The target is the PKHD-type hydroxylase PCC8801_2196 from Rippkaea orientalis.

Target sequence: MILTINEVLTSSELNKLLDGLSRAPFVDGKTTAGWHAKLVKNTVQLDKNSQEWKKAENIVKTALDRNMLLKMAVLPKRIHSLLFSRYETGMSYGSHVDNGFMGGQEFWRSDVSFTLFLTSPDSYKGGELVIEMTEGERIYKLEAGSMIVYPSSFLHRVETVTDGVRLVVVGWIESLVRDPSEREFLFDLDTVRRSIFTKEGKSLEFDILSKTYANLLRKWGK

Starting nanobody, numbered sequentially along the chain: EVQVVESGGGLVQPGGSLRLSCAASGFPPSDTILGIGWYRQAPGNQHERVAIILLSMNTYYPDSVKGRFTISRDNAKNTGYLQMNSLKSEDTAVYYCATEIFSPDITTQEYWGQGTQVTVSS

All structures and effects on binding described here are computed predictions, not measurements.

## Step 1: L55→K

There is reason to expect that L55→K makes binding to the target much weaker. In the starting binder, L55 sits in CDR2 and rests against the target's L3, L69 and F187, a hydrophobic patch. With lysine there, the binder has no reliably predicted position on the target, so the new contacts are unknown. A likely cause is the cost of burying a charge among nonpolar side chains. The starting design remains the running best.

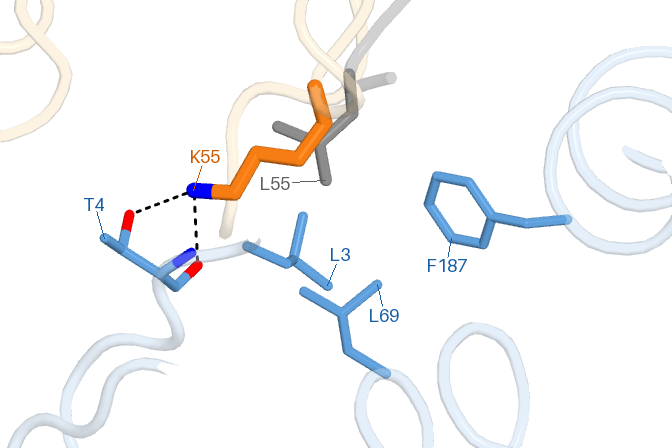
L55→K beside target L3, L69 and F187, with the old side chain in gray, the new one in orange and target residues in blue. Here and below, any dashes link polar atoms that lie close in one sampled model; some don't hold up in repeat predictions, and the text doesn't count them.

## Step 2: N58→R

Here's the takeaway for N58→R: predicted binding deteriorates sharply. The binder's N58, also in CDR2, hydrogen-bonds to the target's E184 and D188. Arginine might seem a natural partner for these acidic residues, yet the modelled complex becomes too uncertain to interpret. Plausibly, the short amide fits a space that the long arginine cannot. N58 stays.

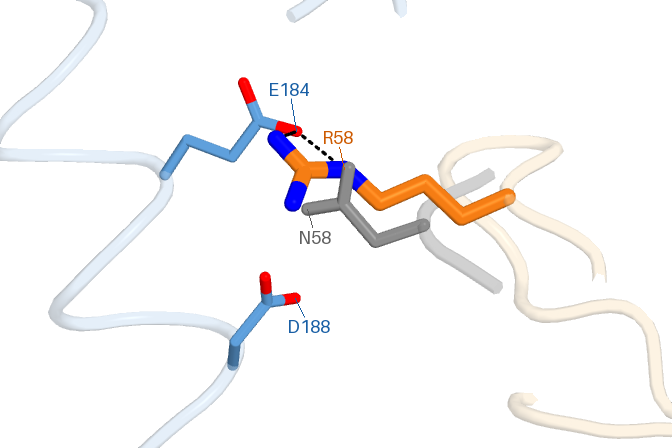
N58→R with target E184 and D188.

## Step 3: E100→L/F102→L

The binder with E100→L/F102→L is predicted to bind the target more avidly than the running best. Both positions lie in CDR3. E100 touches and hydrogen-bonds to target S195, whereas L100 gives up that bond and lies against both S195 and T198. F102 covers target M68, L69 and M72, while the smaller L102 keeps only M72.

Elsewhere, binder L34 gains contact with target M72, and binder T108 trades a backbone hydrogen bond to target T198 for packing against R194. The leucines may let the loop settle better against the target's helices, though neither can be credited separately. Both are carried forward.

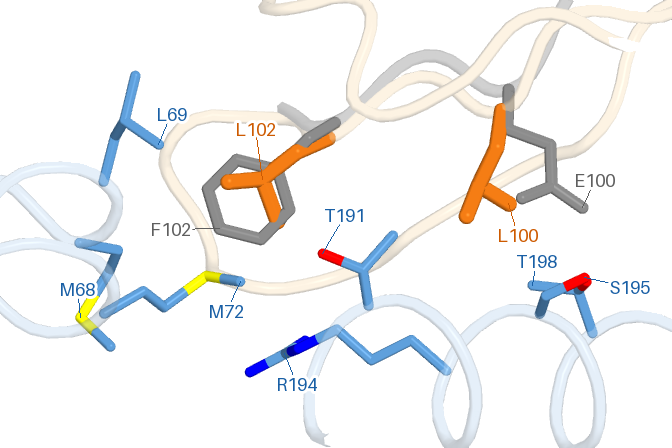
E100→L/F102→L with target M68, L69, M72, S195 and T198.

## Step 4: L55→F/Y60→R

When L55→F/Y60→R is introduced, the complex with the target is predicted to be far weaker. In the running best's CDR2, L55 occupies the hydrophobic patch and Y60 only grazes target D188. The variant yields no trustworthy arrangement of the two proteins. Phenylalanine may be too bulky for the patch, or arginine may disturb its surroundings, but this step cannot separate the two effects. Neither substitution is kept.

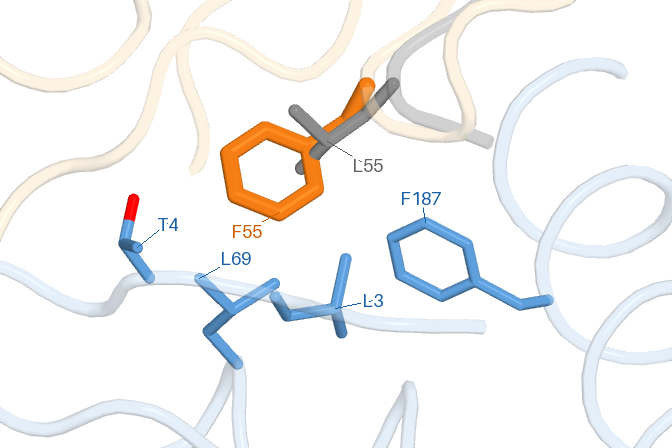
L55→F with target L3, L69 and F187.

## Step 5: Q109→N

There is reason to expect that Q109→N makes binding neither appreciably stronger nor weaker. This CDR3 residue just brushes target T198 with either side chain, although the neighboring binder E110 gains packing against target K199. Shortening an amide at the edge of the interface appears to matter little. The running best keeps Q109.

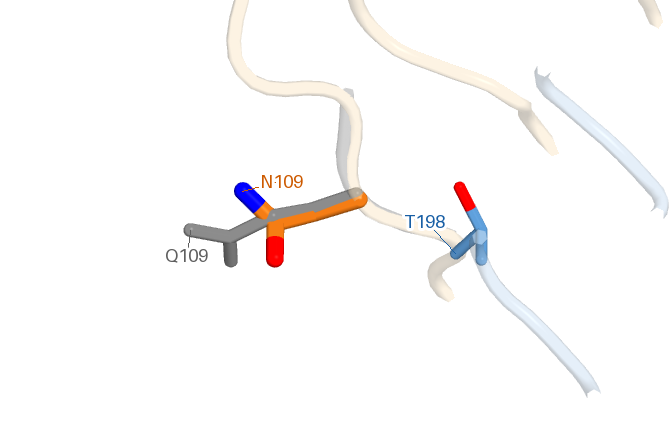
Q109→N near target T198.

## Step 6: L54→N

The takeaway for L54→N is that computed binding deteriorates greatly. L54, in CDR2, leans against target D188. Asparagine could in principle hydrogen-bond to that aspartate, but no dependable binding geometry emerges. Leucine's shape and nonpolar surface may be needed to support the loop, even beside a charged residue. L54 is retained.

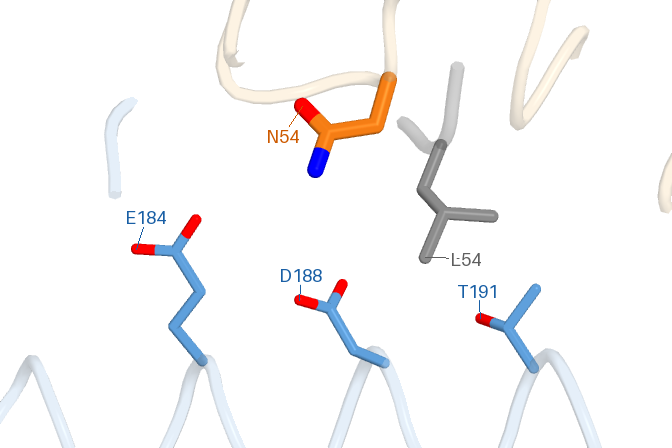
L54→N with target E184, D188 and T191.

## Step 7: L102→N

The binder with L102→N is expected to bind much less avidly than the running best. L102 presses against target M72, whereas N102 only skims M72 and R194. Other packing disappears too: binder L55, L100 and I106 lose target L69, T198 and M68, respectively.

New contacts form, including hydrogen bonds from binder P29 and Y39 to target N6 and K199, but they evidently do not compensate. A polar amide facing this methionine-rich surface seems to unsettle the wider interface. L102 stays.

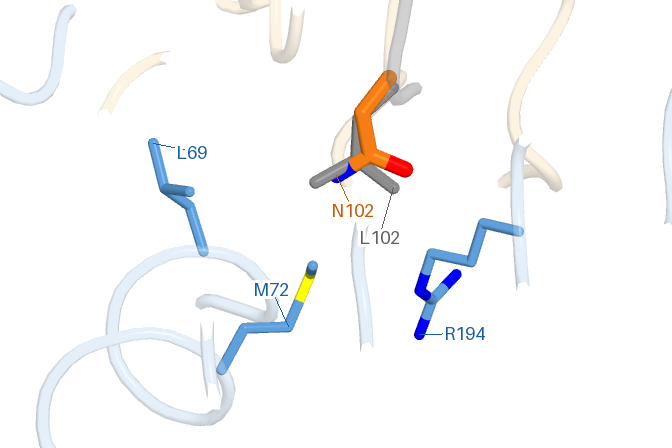
L102→N with target L69, M72 and R194.

## Step 8: E110→R

When E110→R is introduced, the modelled complex is about as tight as before. E110, in CDR3, forms a salt bridge with target K199. R110 instead lies along K199 and hydrogen-bonds to target S195, including its backbone. Binder T108 also gains a hydrogen bond to target R194 and packing against T198. These gains may offset the lost salt bridge, which would explain why a charge reversal is tolerated. The running best keeps E110.

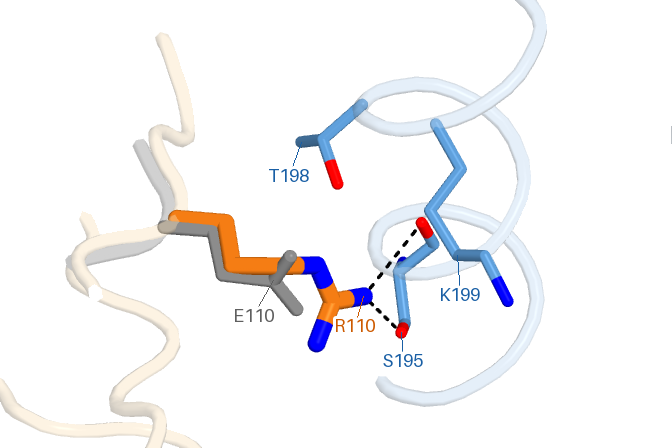
E110→R with target S195, T198 and K199.

## Step 9: N58→R/T108→N

There is reason to expect that N58→R/T108→N makes binding far weaker. Locally, the contacts look reasonable. R58 replaces the hydrogen bonds to target E184 and D188 with a salt bridge to D188, and N108 in CDR3 keeps the packing against target R194 while adding a hydrogen bond.

Despite some gains elsewhere, however, binder L34, L54 and L100 come away from target M72, D188 and T198, respectively. Step 2 makes R58 the likelier cause, perhaps because accommodating it shifts the binder, but N108 is not tested alone. Both substitutions are dropped.

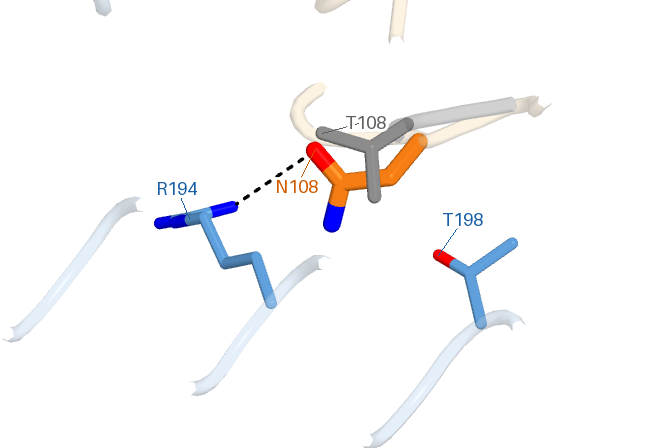
T108→N with target R194 and T198.

## Step 10: L54→H

For L54→H, the takeaway is that predicted binding falls steeply. Leucine's contact with target D188 gives way to a complex that cannot be modelled with confidence. Histidine and asparagine differ in size but are both more polar than leucine, and their shared outcome suggests that position 54 favors a nonpolar side chain. The running best is unchanged.

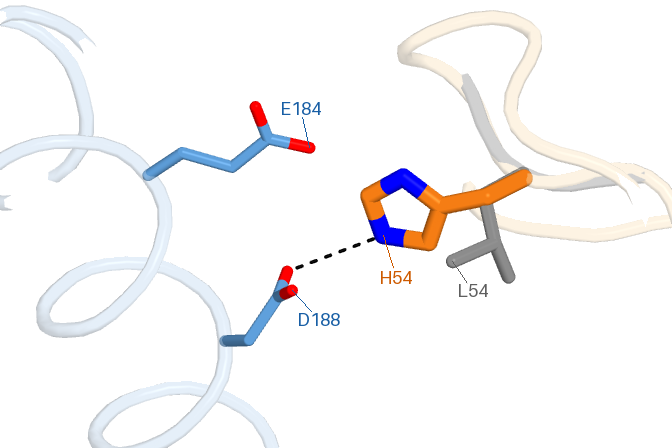
L54→H with target E184 and D188, the old binder superimposed on the new pose.

## Step 11: P29→N

The binder with P29→N is predicted to bind slightly more avidly than the running best. P29, in CDR1, touches E7 in a loop near the start of the target chain. N29 preserves that contact and also packs against and hydrogen-bonds to target N6. An amide offers polar groups that proline's ring lacks, which probably suits this polar loop. N29 is carried forward.

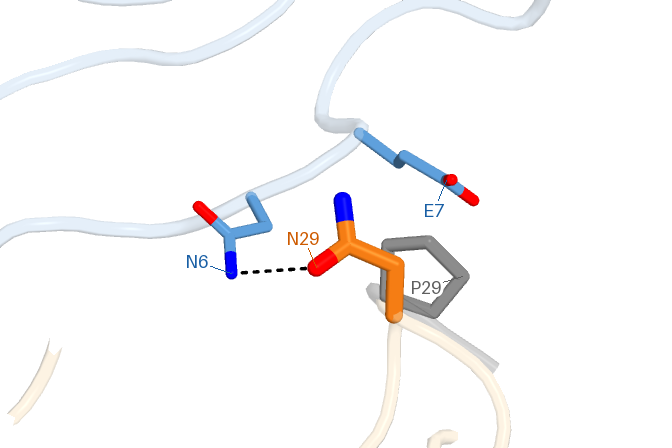
P29→N with target N6 and E7.

## Step 12: I106→D

When I106→D is introduced, the computed complex is slightly tighter. I106, in CDR3, contacts target M68 and R194 and makes a backbone hydrogen bond to R194. D106 still touches M68 but engages R194 through a salt bridge.

Nearby, binder L102 gains contact with target M68, while binder T108 moves its hydrogen bond from target T198 to R194 and packs against T198. Pairing opposite charges is a plausible source of the small gain. D106 joins the running best.

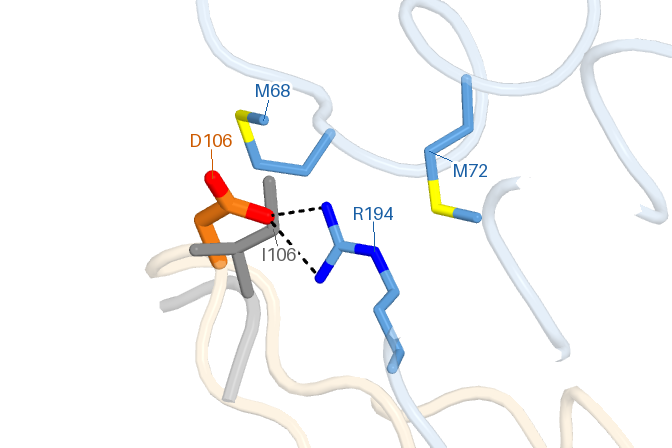
I106→D with target M68, M72 and R194.

## Step 13: L100→S/D106→I

There is reason to expect that L100→S/D106→I weakens binding greatly. Beforehand, L100 lies against target S195 and T198, and D106 touches target M68 and pairs with R194. Afterward, the binder cannot be placed with any certainty.

Restoring I106 only undoes the slight gain of step 12, so this variant is the step 11 design with serine at position 100. Most of the loss therefore points to S100, which is probably too small and polar to replace leucine's packing. Neither substitution is kept.

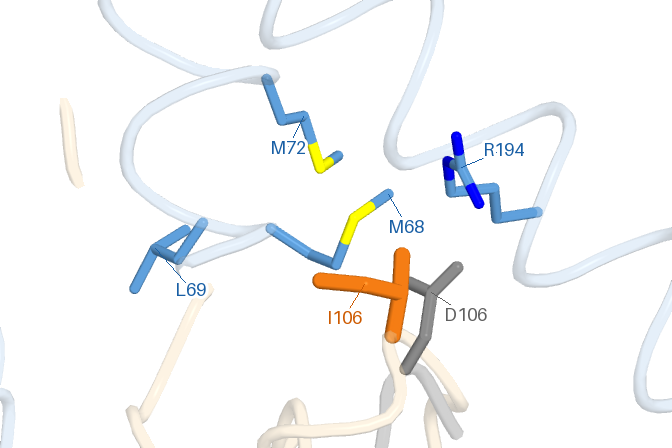
D106→I with target M68, L69, M72 and R194, the old binder superimposed on the new pose.

## Step 14: Y60→H

Here's the takeaway for Y60→H: predicted binding holds roughly steady. Y60 makes only a glancing contact with target D188, and H60 has no consistent partner. Binder L102 loses target M68, and the binder's framework residue R49 approaches the like charge of target K199, with no evident net cost. Position 60 appears peripheral, and Y60 stays.

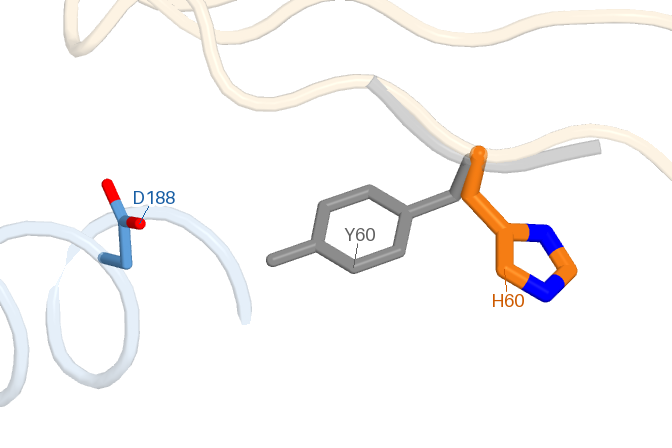
Y60→H near target D188.

## What the predictions favor

The best design overall comes from step 12 and carries P29→N/E100→L/F102→L/I106→D. It is predicted to bind far better than the starting nanobody, and its interface is modelled with confidence.

Final sequence: EVQVVESGGGLVQPGGSLRLSCAASGFPNSDTILGIGWYRQAPGNQHERVAIILLSMNTYYPDSVKGRFTISRDNAKNTGYLQMNSLKSEDTAVYYCATLILSPDDTTQEYWGQGTQVTVSS

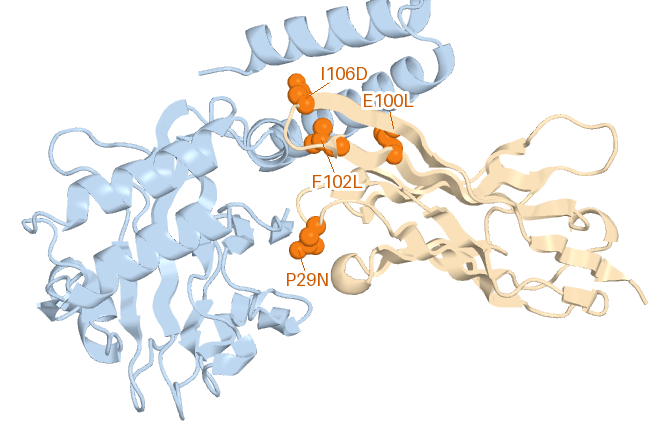
The final complex, with the target in pale blue, the binder in pale orange and side chains that differ from the start as orange spheres.

In CDR2, the predictions favor leucine at 55 against target L3, L69 and F187, and leucine at 54 beside target D188. The short polar side chains of S56 and N58 meet the target's acidic E184 and D188. Lysine at 55, asparagine or histidine at 54, and arginine at 58 are all strongly disfavored.

In CDR3, they favor leucine at 100 against target S195 and T198, and leucine at 102 on the surface formed by target M68, L69 and M72. Serine at 100 and asparagine at 102 are best avoided. Smaller predicted gains come from aspartate at 106, paired with target R194, and from asparagine at 29 in CDR1, hydrogen-bonded to target N6 and E7. Binder positions 60, 109 and 110 tolerate the single substitutions tried.

Overall, the predictions favor preserving the leucine packing and adding polar partners where they fit, since a complementary charge alone is no assurance of a better interface.